Let's begin with the starting design, a nanobody, and how it sat on its target, a DUF4926 domain-containing protein from Cyanophyceae. Every structure and outcome here was predicted by computer, and none was confirmed by experiment.

The target: MKTPQLLDTIAIVKPISIDRLSLMESEYEFNGTLPVGLVGTIVNIHEHNREIDYLVEFADSDGCEFAIAYLQASEFITLQYELTAA

The starting nanobody: QWQLVESGGGLVQAGGSLRLSCTASGFILRYLTNGWYRQTAGNEREWVAAILINGRTKYADSVKGRFTISRDNAKNTVYLQMNSLKPEDTAVYYCAAGTRAVPTGEEDYDYWGQGTPVTVSS

Residues are numbered sequentially along each chain, without an antibody scheme. All three binding loops reached the target. From CDR1, Y31 lay against target N44 and L55, with its backbone hydrogen-bonded to target Y70, while L32 touched target H46. From CDR2, I53 rested on target I68 and Y70, and N54 met a target loop at S22 and L23. CDR3 spanned the site, from A101 beside target R20 and L21, through T99 on target H46 and Y70, to D110 and Y111 by the strand carrying target H46 and H48.

Each trial made one swap in the best design so far, which we'll call the parent.

## Trial 1: N54L

In CDR2, N54 touched target S22 and hydrogen-bonded to the backbone of target L23. With leucine in its place, predicted binding improved, and N54L entered the parent.

The leucine gave up that hydrogen bond but reached target S22, L23, M24, A67 and I68. This patch between loop and strand is largely nonpolar, so it probably suited a hydrocarbon side chain better than an amide.

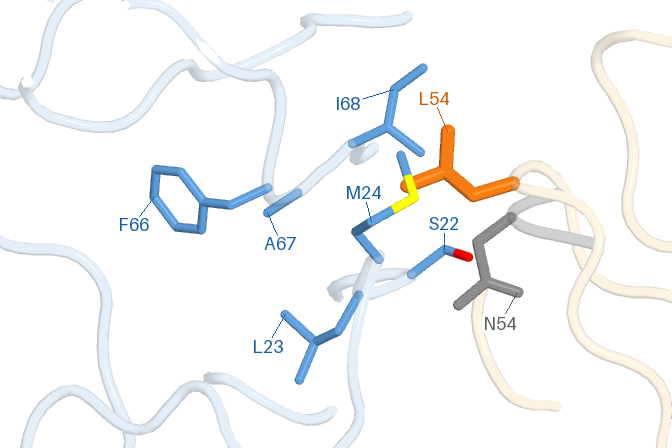
N54L is shown with the old side chain in gray, the new one in orange, and target residues including S22, L23, M24 and I68 in blue. The close-ups each come from a single predicted structure, whose polar contacts are dashed; the text follows the consensus of the predictions, so the two can differ.

## Trial 2: D110Y

Consider D110Y, at a CDR3 aspartate that leaned on target H48. Relative to the parent, computed affinity was neither clearly raised nor lowered, so D110 stayed.

The tyrosine touched both target H46 and H48, but binder Y111 lost a hydrogen bond to H48. The gain and the loss may have cancelled.

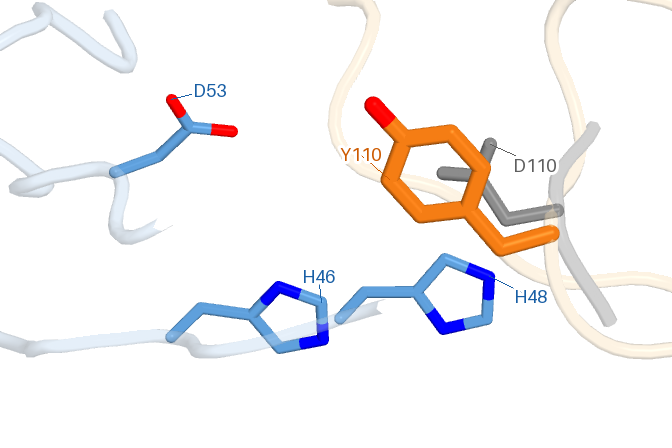
D110Y appears beside target H46, H48 and D53.

## Trial 3: V102N

Elsewhere in CDR3, V102 only grazed target L21. As far as predicted binding went, V102N was beneficial, and it was carried forward.

The asparagine hydrogen-bonded to the backbone of target D19 and L21, where a short helix gives way to a loop. Helix ends often leave backbone groups without partners, and an amide can satisfy them as valine's side chain cannot. That likely explained the gain.

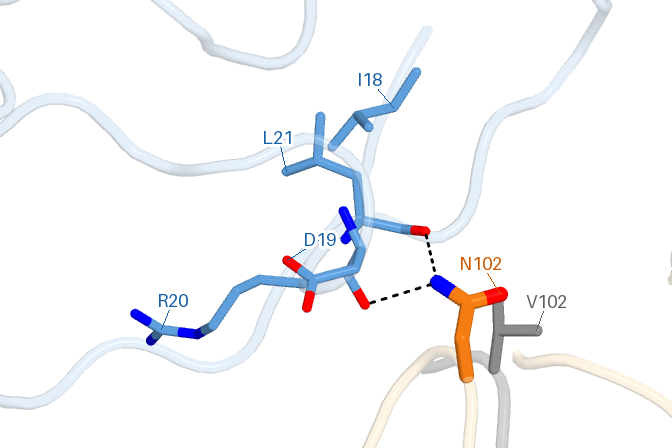
V102N is drawn with target I18, D19, R20 and L21.

## Trial 4: A101W

Next door, the methyl group of binder A101 sat against target L21 and S22. With tryptophan there, binding was expected to be far poorer, and the parent kept its alanine.

The prediction could not place this nanobody reliably, so we have no new contacts to inspect. One plausible reading is that the large indole ring had no room against the target loop.

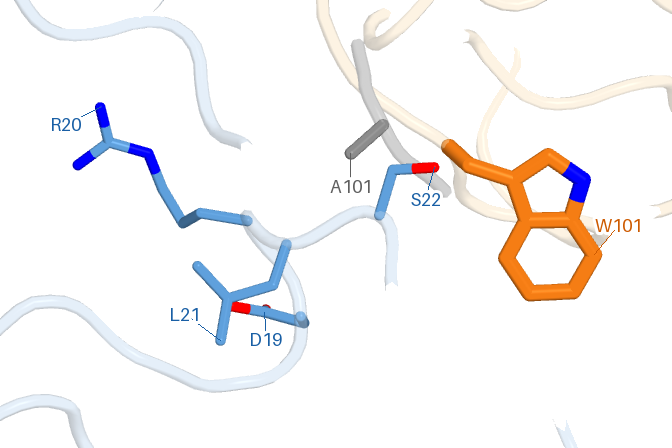
A101W is shown near target D19, R20, L21 and S22.

## Trial 5: A101Y

This time tyrosine replaced the same alanine beside target L21 and S22. The computed verdict was a large loss, and the swap was dropped.

The ring lay against target D19 and R20 instead. Binder N102 lost both of its bonds to the target backbone, and binder L54 came away from target A67. The extra bulk seems to have pushed CDR3 out of position.

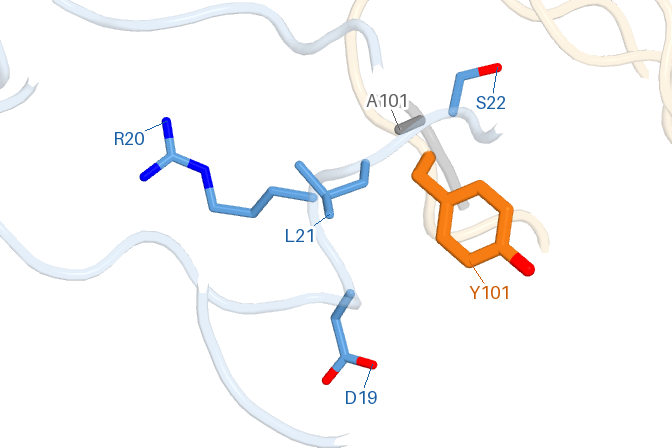
A101Y appears with target residues D19 through S22.

## Trial 6: N102F

Back at binder N102, the amide held the backbone of target D19 and L21. When it became phenylalanine, modelled affinity fell, so the asparagine remained.

The ring touched target D19 but could supply neither hydrogen bond, which probably accounted for the decline. CDR2 loosened too: I53 left target I68, while L54 lost its contact with target A67 and a backbone hydrogen bond to target S22.

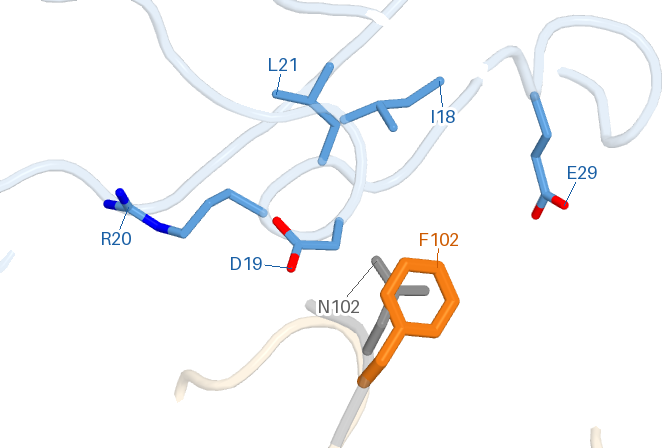
N102F is drawn among target D19, R20, L21 and E29.

## Trial 7: N102H

Histidine then took the place of that asparagine and its bonds to target D19 and L21. Predicted binding held about steady, and the parent was unchanged.

The histidine rested on target D19 and still hydrogen-bonded to the backbone of L21. Elsewhere, binder L32 and L54 shed some contacts, and the backbone of binder D110 gained a bond to target H48. The contrast with phenylalanine suggests that a ring was acceptable here if it could hydrogen-bond.

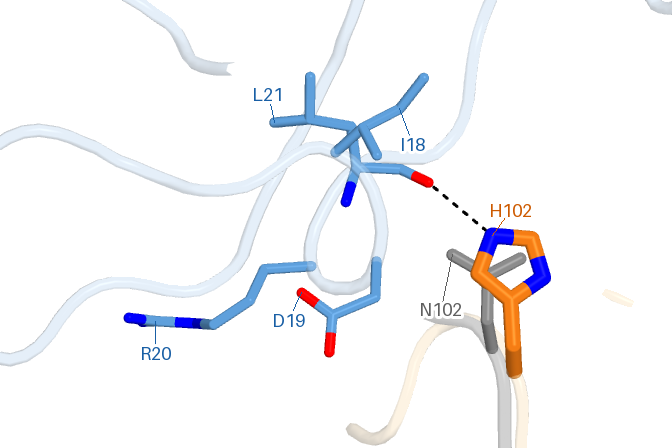
N102H is shown alongside target I18 through L21.

## Trial 8: N102G

Now take N102G, which removed the side chain that reached target D19 and L21. Compared with the parent, computed affinity was sharply lowered, and the swap was set aside.

Glycine made no lasting contact with the target, and binder Y111 stopped resting on target H48. The missing hydrogen bonds were a likely cause, and glycine's flexibility may also have unsettled CDR3.

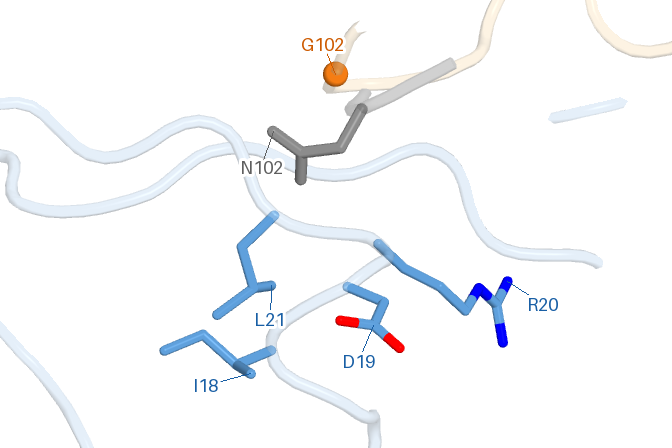
N102G appears near target I18, D19, R20 and L21.

## Trial 9: Y111H

At the far end of CDR3, Y111 lay against target H46 and H48 and hydrogen-bonded to H46. For modelled binding, Y111H was detrimental, so tyrosine stayed.

The histidine kept those same contacts, which leaves the result without a clear local explanation. Farther off, binder D110 gained a backbone bond to target H48, while binder L54 lost its bond to target S22 and its contact with A67. Perhaps the smaller, more polar ring covered the target histidines less well.

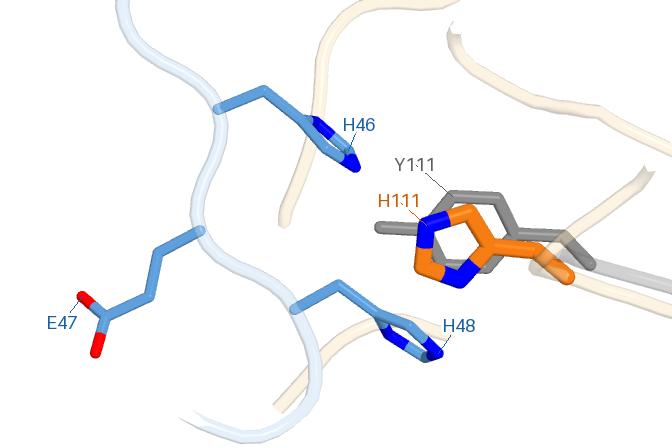
Y111H is drawn with target H46, E47 and H48.

## Trial 10: L54T

In the parent, L54 spread over target S22, L23, M24, A67 and I68, with a backbone hydrogen bond to S22. With threonine there, binding was expected to be comparable, and leucine was retained.

Threonine touched only target S22 and M24, but binder R56 picked up a hydrogen bond to the backbone of target L23. That may have compensated, so leucine's broad reach was apparently not the only way to hold this loop.

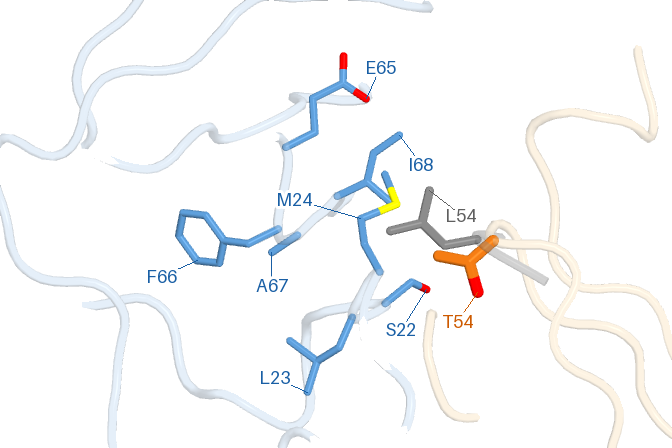
L54T is shown among target S22, L23, M24, A67 and I68.

## Trial 11: A101N

Here asparagine replaced binder A101, the alanine against target L21 and S22. The prediction came back as a loss, and the parent stood.

The amide touched target R20, L21 and S22 and even hydrogen-bonded to the backbone of R20 and L21. But binder N102 lost its bond to target D19, and binder L54 lost its bond to target S22 and its contact with A67. Making room for the larger side chain probably cost more than the new bonds returned.

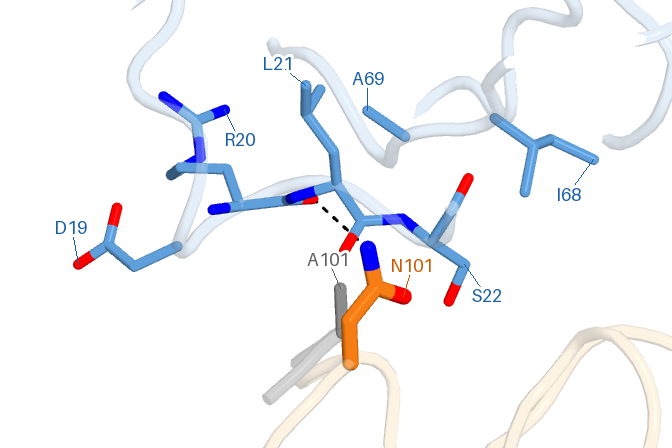
A101N appears with target R20, L21, S22 and I68.

## Trial 12: Y111L

Leucine offered a nonaromatic substitute for binder Y111, which covered target H46 and H48. With Y111L, predicted affinity dropped, and the swap was not kept.

The leucine touched only target H48, and the hydrogen bond to H46 was gone. Binder W2 came into contact with target H46 and E47, but apparently could not make up for the tyrosine ring.

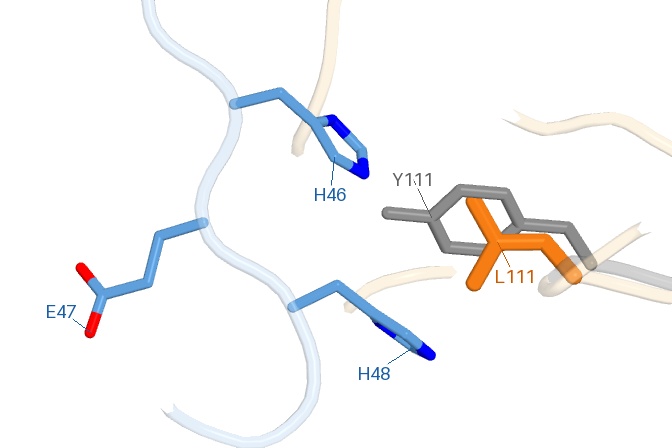
Y111L is drawn beside target H46, E47 and H48.

## Trial 13: Y111A

Y111A trimmed that same tyrosine, the partner of target H46 and H48, to a methyl group. Computed binding worsened greatly, and Y111 again remained.

Alanine had no consistent contact with the target, although binder W2 touched target H46. Histidine and leucine had each kept some contact and cost less, which suggests that covering the target histidines was much of this position's value.

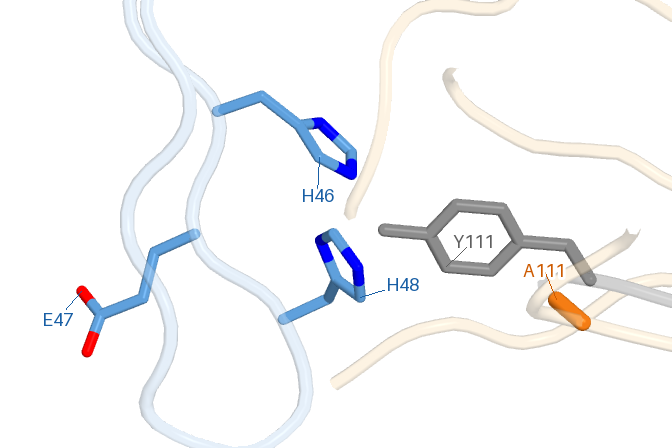
Y111A is shown with target H46 through H48.

## Trial 14: L52A

Turn to L52A in CDR2, where the leucine only brushed target S22. Relative to the parent, predicted affinity was raised, and this design became the new parent.

The alanine also only brushed S22, so the contacts don't explain the gain. A smaller side chain may have let the binder's loops settle more comfortably, but that is conjecture.

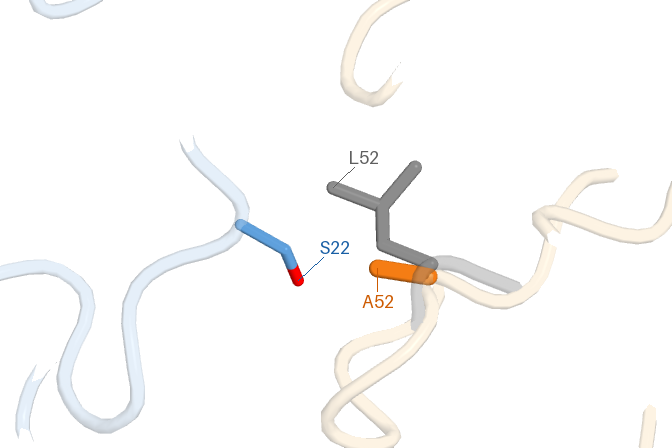
L52A appears next to target S22.

## Trial 15: A101E

A101E put a negative charge where the binder's alanine met target L21 and S22. For predicted binding, this was strongly detrimental, and alanine stayed.

The glutamate touched target R20, L21 and S22 and hydrogen-bonded to S22. Meanwhile binder N102 lost its bond to target L21, binder Y111 lost a bond to target H48, and binder L32 left target H46. Even beside an arginine, the longer side chain seems to have disturbed the overall fit, and burying a charge may have added to the cost.

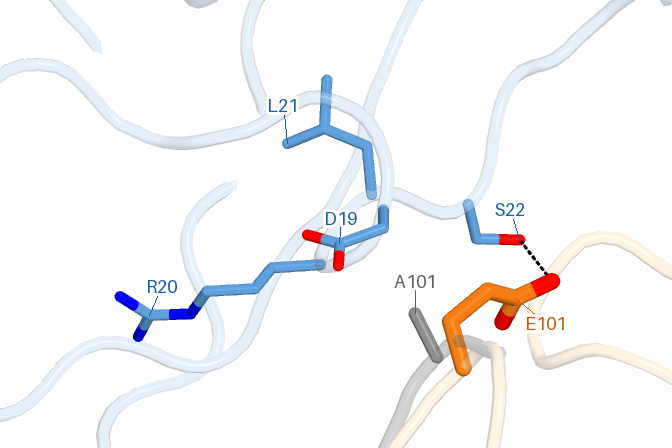
A101E is drawn with target D19, R20, L21 and S22.

## Trial 16: R56M

In CDR2, R56 lay along target E25 and S26. With methionine there, binding was expected to be much the same, so arginine was kept.

Methionine touched the same residues, and the backbone of binder I53 gained a hydrogen bond to target S22. Despite the nearby glutamate, a positive charge did not appear essential.

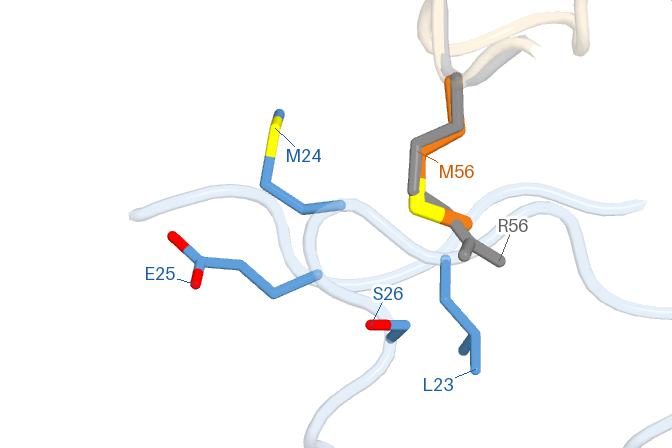
R56M is shown near target L23, M24, E25 and S26.

## The best design and what the target favored

The best design of the series carried L52A, N54L and V102N. It ranked far above the start in predicted binding, and its interface was modelled with moderate confidence.

Its sequence: QWQLVESGGGLVQAGGSLRLSCTASGFILRYLTNGWYRQTAGNEREWVAAIAILGRTKYADSVKGRFTISRDNAKNTVYLQMNSLKPEDTAVYYCAAGTRANPTGEEDYDYWGQGTPVTVSS

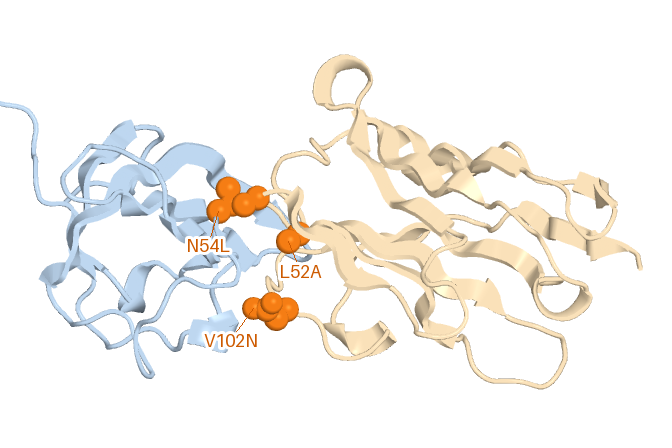
The whole complex is shown with the target in pale blue, the binder in pale orange, and the side chains changed by L52A, N54L and V102N as orange spheres.

So what did this target want from a binder? In the predictions, binder Y31, L32, I53 and T99 covered the target's strands, though none of them was varied. Over target H46 and H48, the predictions favored tyrosine at binder position 111, ahead of histidine or leucine and far ahead of alanine.

Along the target's short helix and loop, they favored a side chain at binder 102 that could hydrogen-bond to backbone, either asparagine or histidine. They preferred leucine to asparagine at binder 54, with threonine about as good as leucine, and alanine to leucine at binder 52. Binder positions 56 and 110 each tolerated the one uncharged replacement tried.

Above all, the predictions argued against stripping away the side chain at binder 102 or 111, and against enlarging binder A101. Every larger residue tried there fared worse, even those that made new hydrogen bonds of their own.